An exposed patch of β-strands poses two chemical problems for a binder: polar backbone groups need new hydrogen-bond partners once water is displaced, and the side chains projecting from the strands need a surface of matching shape and polarity. The site considered here is such a patch, on a PqqD family protein from Alphaproteobacteria, and the binder is a 91-residue minibinder. All structures and binding outcomes below are computational estimates, and none has been measured.

Target sequence, which may be one domain of the protein: MIHRQGDWVAARVGDEMVMMSVSNGQYLGLNMVGACIWDMLETPKSIDAIEAQLLTQFDVSAETCRAEVAAFIEKLAAQQAIAIDQQ

Starting binder sequence: GEVLARVRVMPDEDKEDPDKYWRIEVFDPDGDEDKPAEVLEEYADSLDEAVEIVKDAYKELASQFGIKVEFEEERIGNRINIIVREVDENN

Predicted complex (target, then binder):
């Protein structure tokens, strides 16, 4: 399960999103797919659940979807905006 | 106050319709001027509208943290540079 963590807030910039952590002085930009993933994480989700929902919303191959999800999870985890719960 | 972000807004030259798509480069306040931390794309009818969308987003972010922000804008050719600052007058 993947869940949000930290003091990050987000605002829409068109179909994209900018995120801010005041305590860290850090900003993250999310493209349209990343913004969709962040929205899904309002409640905890598995990687498989995220991929399945994206495939219904976007005209992409499963291979492309998996790669983009992995990249965004790595980006968000590196900034401590999410955590992976292995229960 | 303290600089929270530097932002550049410019035509998105990779798009077929340069009057409608805008590249938004976000820089950490103490980061390298040649390496944006994030790059966003925005649809807007003009450069000025794209800039207002960016400013509105930062006002919303600041409001969520209970802080106020002000903006310094500088036009350089076909782009606008924005400095986002925290307002210290109420602290």
């Amino acid at each position: 399960m993947i869940h949000r963590q930290g003091d990050w807030v987000a605002a829409r910039v068109g179909d994209e999103m900018v995120m801010m952590s005041v305590s860290n002085g850090q900003y993250l930009g999310l493209n349209m797919v990343g913004a969709c993933i962040w929205d899904m994480l309002e409640t905890p989700k598995s990687i498989d659940a995220i991929e399945a929902q994206l495939l219904t919303q976007f005209d992409v191959s499963a291979e492309t979807c998996r790669a983009e999800v992995a990249a965004f999870i790595e980006k968000l985890a590196a900034q401590q905006a999410i955590a992976i719960d292995q229960q | 106050g303290e600089v929270l972000a530097r932002v550049r807004v410019m035509p998105d030259e990779d798009k077929e319709d340069p009057d409608k798509y805008w590249r938004i480069e976000v820089f950490d306040p103490d980061g390298d001027e040649d390496k944006p931390a994030e790059v966003l794309e925005e649809y807007a009818d003009s450069l000025d509208e794209a800039v207002e969308i960016v400013k509105d987003a930062y006002k919303e972010l600041a409001s969520q943290f209970g802080i106020k922000v002000e903006f310094e804008e500088e036009r350089i050719g076909n782009r606008i540079n924005i400095i986002v600052r925290e307002v210290d007058e109420n602290n």

In the starting model, binder L4 makes a backbone hydrogen bond to target Y27, and binder A5, V26 and Y58 pack around the same tyrosine. The binder's third strand runs from target L28 and G29 to V13 and E16, while its first helix covers target V9, A10, A11, V13, M20 and V22. Each candidate is made from, and compared with, the best design so far, called the parent. Edited positions always belong to the binder.

The first candidate changes L to N at position 40, and predicted affinity decreases. In the parent, this third-strand leucine rests against target V13 and E16. The asparagine variant cannot be placed reliably on the target, but a polar amide is plausibly a poor substitute for hydrocarbon beside a valine. The leucine stays.

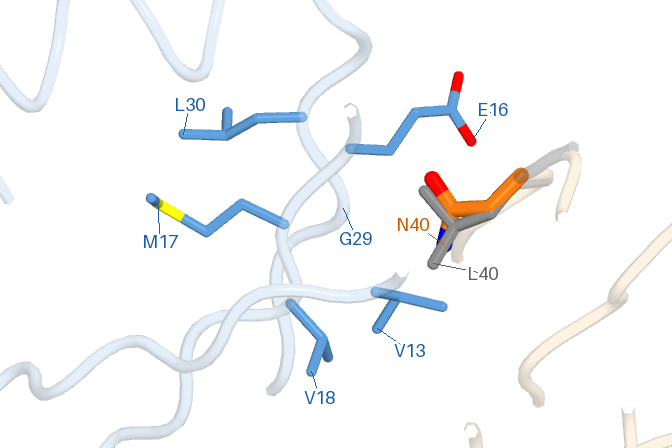
L to N at position 40 is overlaid on the parent's pose near target V13, E16 and G29, with the old side chain gray, the new one orange and target residues blue. Here and below, any dashes link polar atoms that lie close in one sampled model; the text counts only contacts that most of the models share.

Changing A to F at position 62 is predicted to be beneficial. The alanine, in the first helix, has no consistent contact with the target, whereas phenylalanine reaches target M20. Aromatic rings pair well with the polarizable side chain of methionine, and this added packing probably accounts for the gain. The candidate becomes the parent.

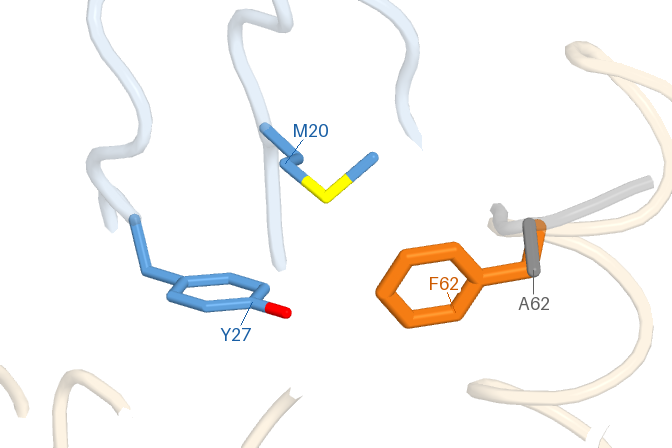
A to F at position 62 is shown with target M20 and Y27.

Together, A to I at position 57 and F to V at position 62 are predicted to destabilize the complex severely. Binder A57, also in the first helix, only grazes target A11, R12 and V13, and the variant has no dependable binding geometry. Valine may be too short to reach target M20, or isoleucine may crowd the target strand, and both are β-branched residues that suit helices less well than alanine. These effects cannot be separated, and neither edit is kept.

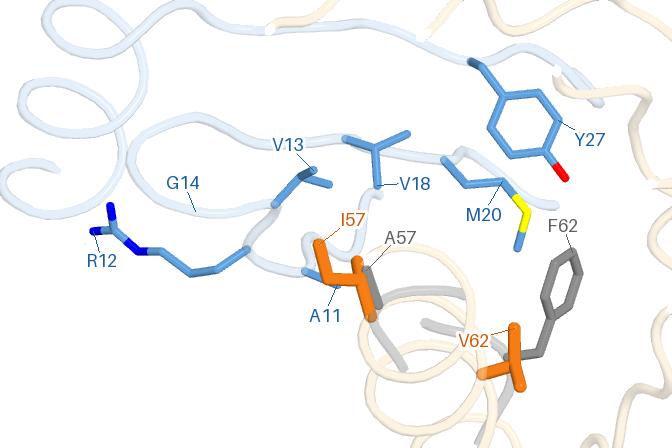
A to I at position 57 and F to V at position 62 are overlaid on the parent's pose near target A11, V13 and M20.

An edit of E to W at position 38 is expected to hurt greatly. The parent's glutamate, on the third strand, lies against target L28 and G29 and forms a salt bridge with target K75. Tryptophan yields no trustworthy model of the complex. It removes the charge and adds a large, rigid ring that may not fit so near the target backbone. The parent is unchanged.

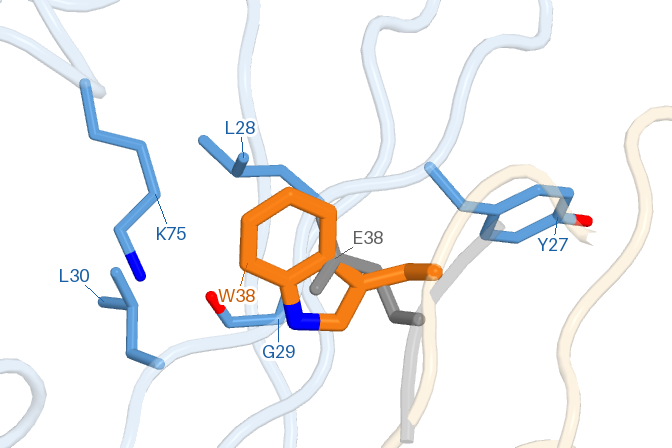
E to W at position 38 is shown with target L28, G29 and K75.

Pairing D to H at position 28 with A to L at position 57 is computed to be highly unfavorable. Binder D28, in a loop, hydrogen-bonds to the backbone of target Y27, and how the variant would sit is uncertain. Histidine could disturb that bond. Leucine could also be too large where alanine only brushes the target, which would agree with the isoleucine candidate, although neither candidate isolates position 57. Both edits are dropped.

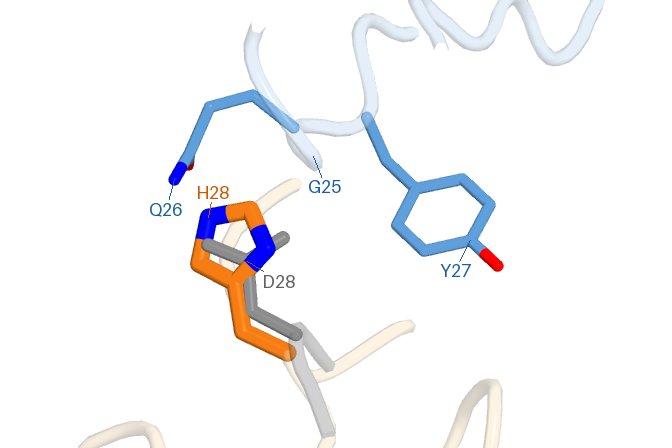
D to H at position 28 is overlaid on the parent's pose near target G25, Q26 and Y27.

With D to N at position 28, predicted affinity is essentially unchanged. Asparagine, close to aspartate in shape, preserves the hydrogen bond to the backbone of target Y27 and adds packing and a hydrogen bond with target Q26. The negative charge thus seems dispensable, and the extra bond may only repay the cost of displacing water. The parent keeps aspartate.

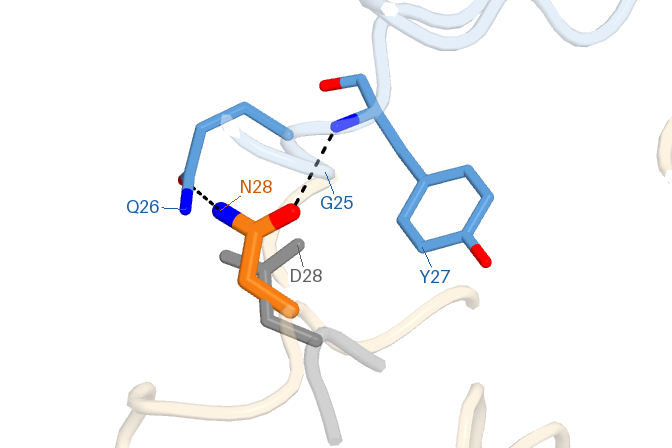
D to N at position 28 appears beside target G25, Q26 and Y27.

The combination of V to I at position 26 and F to Y at position 62 is predicted to be neutral. On the second strand, isoleucine keeps valine's contact with target Y27 and extends to target V18. The new tyrosine still meets target M20 and adds a hydrogen bond to target Y27. Either aromatic ring appears acceptable at position 62, though opposing effects of the two edits could be cancelling. Neither is carried forward.

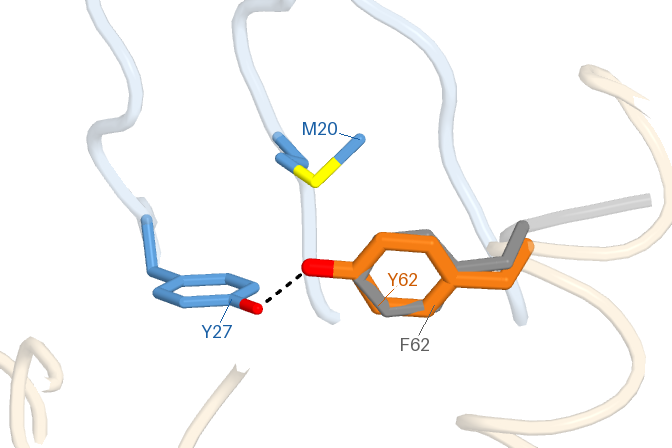
F to Y at position 62 is shown with target M20 and Y27.

Changing S to N at position 46 is expected neither to help nor to hurt. This loop position makes no lasting contact with the target in either form, so one small polar side chain presumably serves as well as the other. Serine is retained.

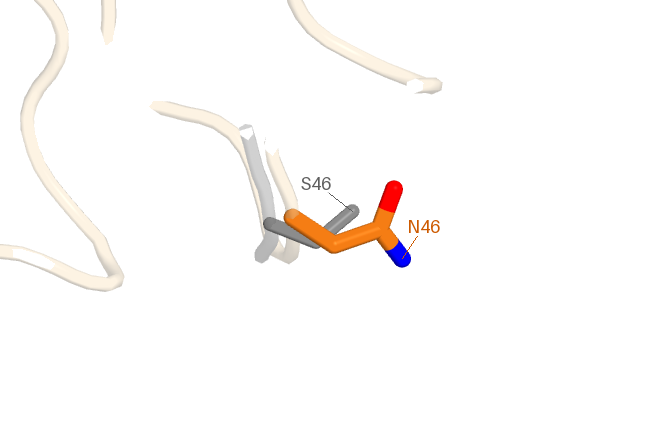
S to N at position 46 is shown, with no target residue near enough to draw.

For P to V at position 29, the computed effect is negligible. The loop proline only skims target Y27, and valine has no persistent contact. Neither that marginal touch nor the rigidity of proline seems important to the interface, and the parent stands.

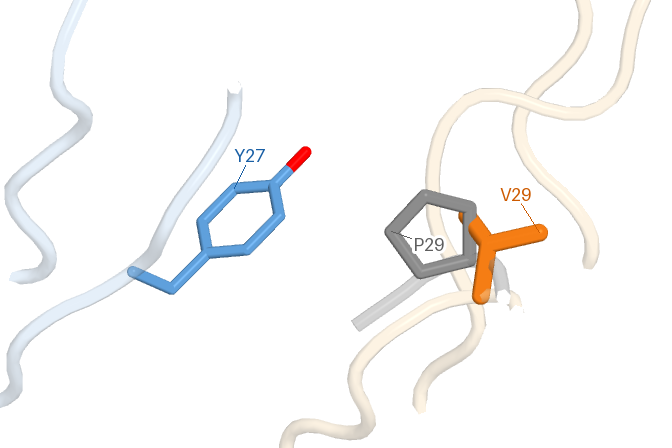
P to V at position 29 appears beside target Y27.

An edit of Y to F at position 58 is predicted to stabilize the complex. Both rings project from the first helix onto target Y27, so the contacts alone do not explain the gain. One possibility is that the binder tyrosine's hydroxyl is partly buried without a good partner, a cost that phenylalanine avoids. This candidate becomes the parent.

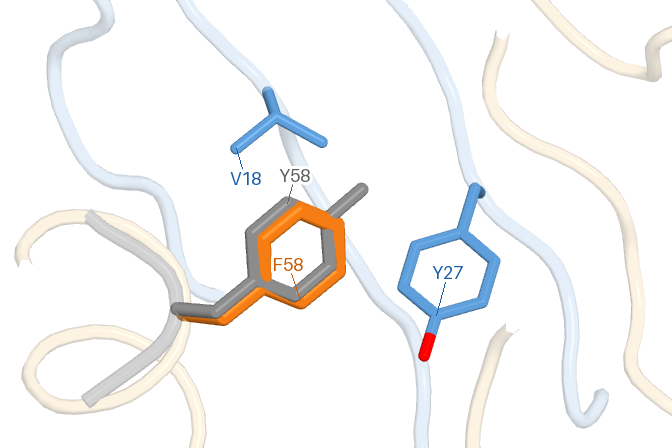
Y to F at position 58 is shown with target V18 and Y27.

Changing E to V at position 38 leaves predicted affinity about where it was. Valine gives up the salt bridge with target K75 and the hydrogen bond to the backbone of target G29, but still lies against target L28 and G29 and also touches target Y27. Nearby, binder L40 shifts from target G29 to E16, and binder E41 is no longer close to the like charge of target E16. Nonpolar packing and reduced repulsion may offset the lost polar bonds, which suggests that tryptophan's problem here is bulk. The edit is not kept.

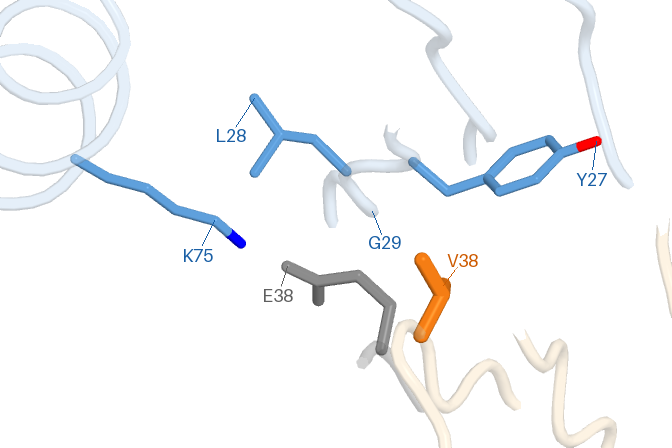
E to V at position 38 is shown with target Y27, L28, G29 and K75.

The edit L to M at position 61 is predicted to be deleterious. From the first helix, leucine spans target V9, A10, A11, V18, M20 and Y27. Methionine retains target V18, M20 and Y27 and gains M19, but loses the stretch from V9 to A11. The forked leucine seems to bridge the target's strands in a way that an unbranched chain does not, and it stays.

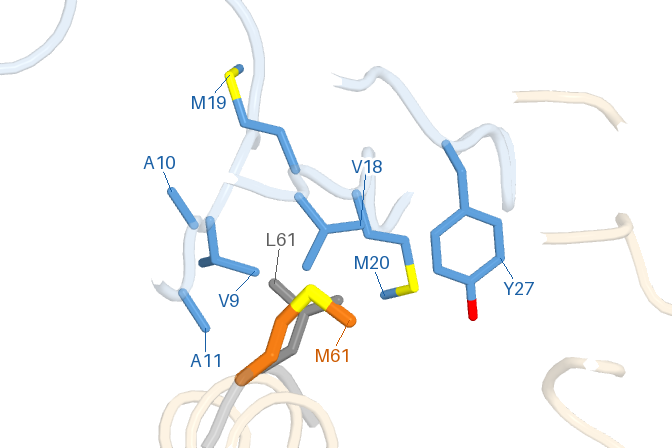
L to M at position 61 appears among target V9, A10, A11, V18, M19, M20 and Y27.

With I to V at position 53, the complex is predicted to be about as stable as before. Both residues reach target V13 from the first helix, so the extra carbon of isoleucine apparently contributes little. The parent is retained.

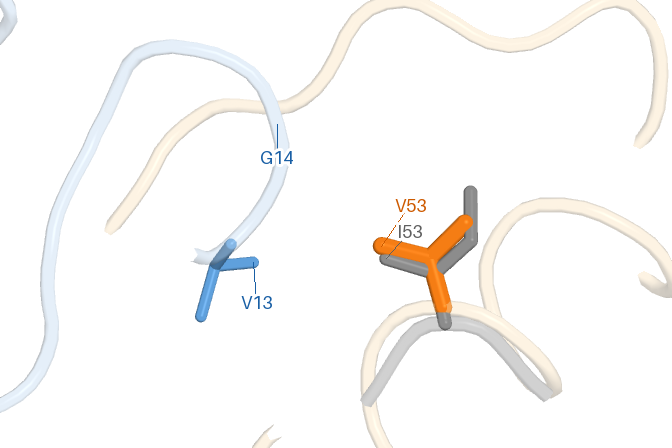
I to V at position 53 is shown with target V13 and G14.

When the edit is F to E at position 62, predicted affinity decreases sharply. The ring that covers target M20 is gone, and no reliable bound arrangement emerges. A carboxylate is costly to strip of water beside a nonpolar side chain, so glutamate probably adds a penalty to the lost packing. Phenylalanine stays.

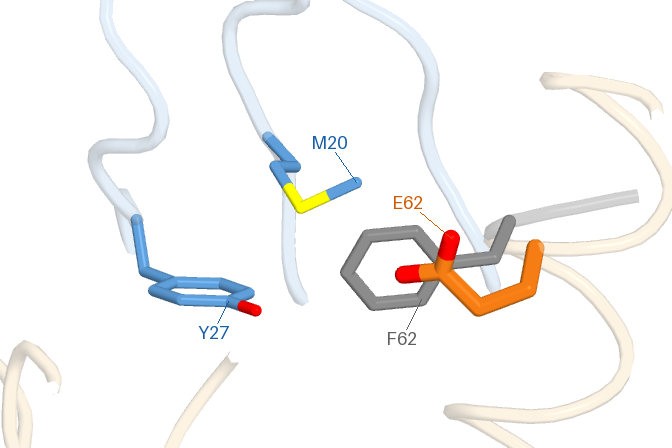
F to E at position 62 appears beside target M20 and Y27.

Changing L to H at position 61 is computed to be strongly unfavorable. The variant's placement is too uncertain to assign contacts, but the parent's leucine sits in largely nonpolar surroundings that include target V9, A11, V18 and M20. A flat, polar imidazole likely mismatches both their shape and their chemistry, whereas methionine at least remains hydrophobic. The edit is discarded.

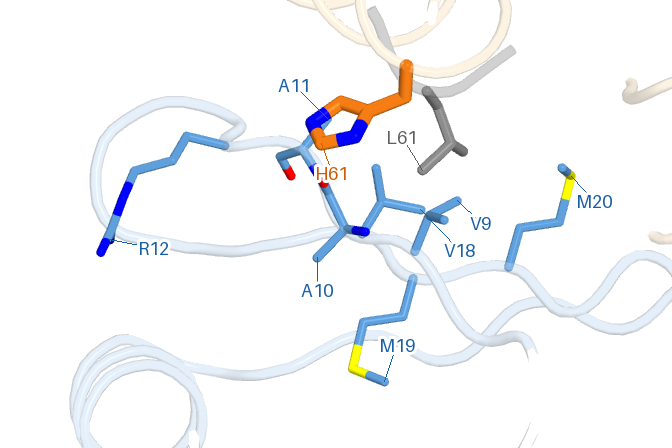
L to H at position 61 is overlaid on the parent's pose near target V9, A11, V18 and M20.

A candidate with E to L at position 38 and A to V at position 57 is predicted to be neutral. Leucine trades the glutamate's polar bonds for wider packing across target V18, Y27, L28 and G29. Valine settles against target V13 and V18, while binder I53 loses its contact with target V13. Among other shifts, the acidic residue nearest target E16 appears to change from binder E41 to E42. Gains and losses may balance, and position 57 seems to tolerate modest enlargement in this pairing. Neither edit is adopted.

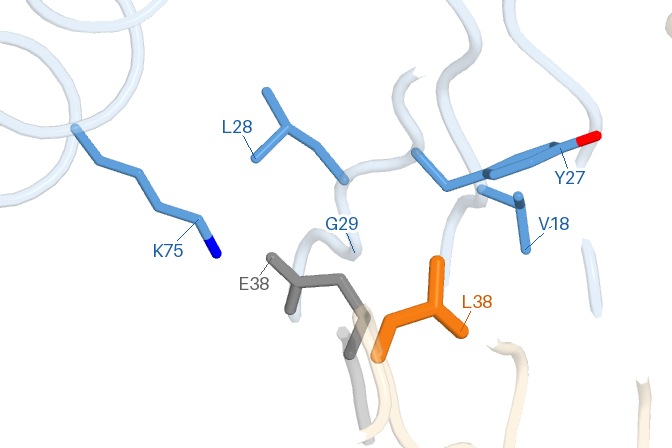
E to L at position 38 is shown with target V18, Y27, L28, G29 and K75.

With E to S at position 41 and E to V at position 42, predicted affinity increases. On the third strand, binder E41 makes a backbone hydrogen bond to target E16 but also brings two negative charges close together. Serine keeps the bond without the repulsion. At position 42, valine maintains the contact with target V13 using a nonpolar side chain well suited to strands. Either edit or both could be responsible, and both pass into the new parent.

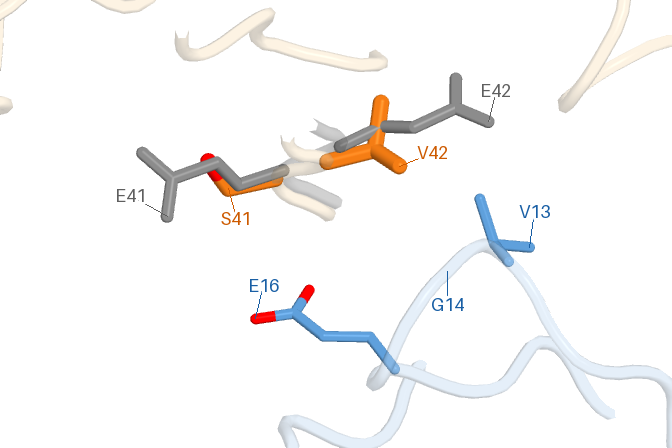
E to S at position 41 and E to V at position 42 are shown with target V13, G14 and E16.

Combining V to I at position 26 with F to I at position 65 is expected to help. Binder I26 again adds target V18 to its contact with target Y27. In the first helix, phenylalanine at position 65 touches target V9, M20 and V22, while isoleucine keeps only V22; binder L40 also loses contact with target M17. Fuller packing at position 26 or relief of crowding at position 65 might contribute, but the contacts give no clear explanation and neither edit is tested alone. Both are carried forward.

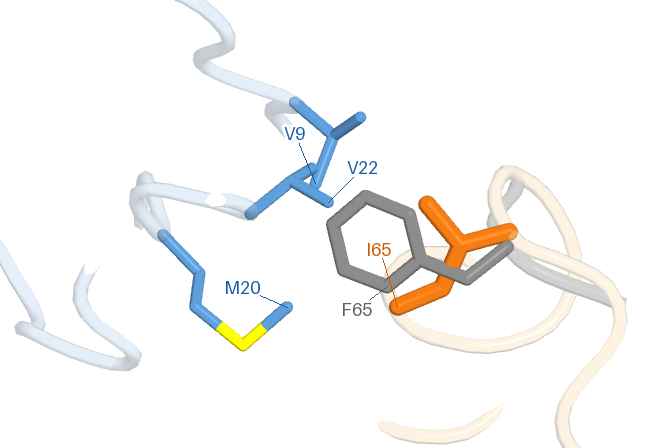
F to I at position 65 appears beside target V9, M20 and V22.

The edit A to K at position 5 is predicted to be strongly deleterious. On the first strand, lysine touches target Y27 as alanine does, but binder L4 loses its backbone hydrogen bond to that tyrosine, and binder I26 separates from target V18 and Y27. New contacts from binder I65 to target V9 and M20 evidently do not compensate. The long, charged side chain probably pries open a closely fitted region, and alanine is kept.

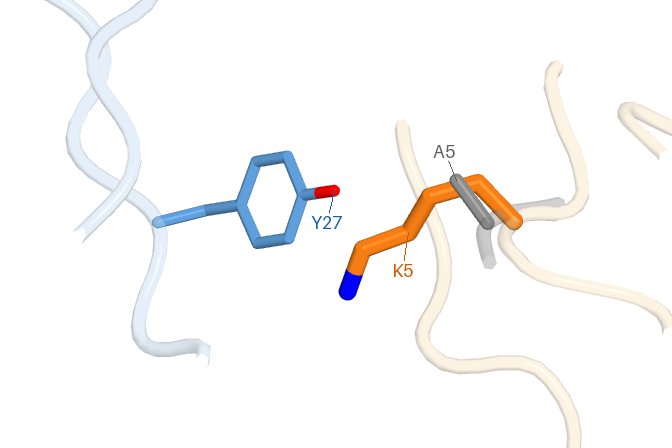
A to K at position 5 is shown with target Y27.

The best design of the series carries V to I at position 26, E to S at position 41, E to V at position 42, Y to F at position 58, A to F at position 62 and F to I at position 65. Its interface is modelled with confidence, and its predicted binding is far better than that of the starting design.

Final binder sequence: GEVLARVRVMPDEDKEDPDKYWRIEIFDPDGDEDKPAEVLSVYADSLDEAVEIVKDAFKELFSQIGIKVEFEEERIGNRINIIVREVDENN

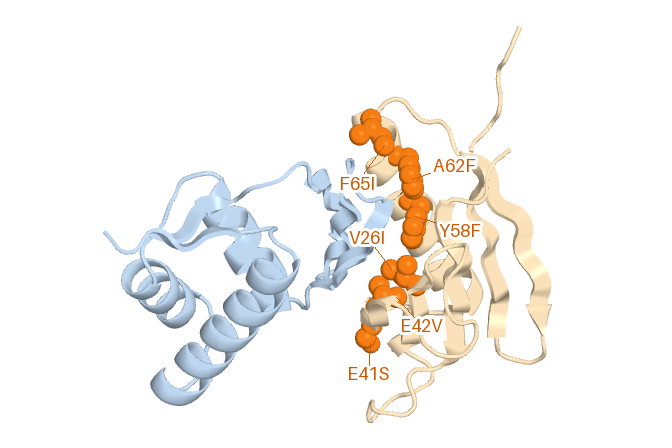
The whole final complex is shown with the target pale blue, the binder pale orange and the side chains that differ from the start as orange spheres.

For this target, the predictions favor a closely fitted nonpolar surface supported by hydrogen bonds involving the backbone. Those bonds join binder L4 to target Y27, binder S41 to target E16, and binder Q64 to target A10. Around target Y27, the favored binder has a small residue at position 5, a branched aliphatic one at 26 and phenylalanine at 58. Along the helix, it has leucine at 61 to span the target's strands, an aromatic ring at 62 against target M20, and a hydrophobic residue at 65 against target V22. Target V13 is covered by leucine at binder position 40 and isoleucine or valine at 53, and an uncharged pair at 41 and 42 is preferred near target E16. Binder position 38 accepts glutamate or a medium-sized aliphatic residue, while the single loop edits at 28, 29 and 46 make little difference. The predictions disfavor lysine at binder position 5, tryptophan at 38, asparagine at 40, methionine and especially histidine at 61, and a negative charge at 62. With less certainty, they also argue against side chains larger than valine at 57.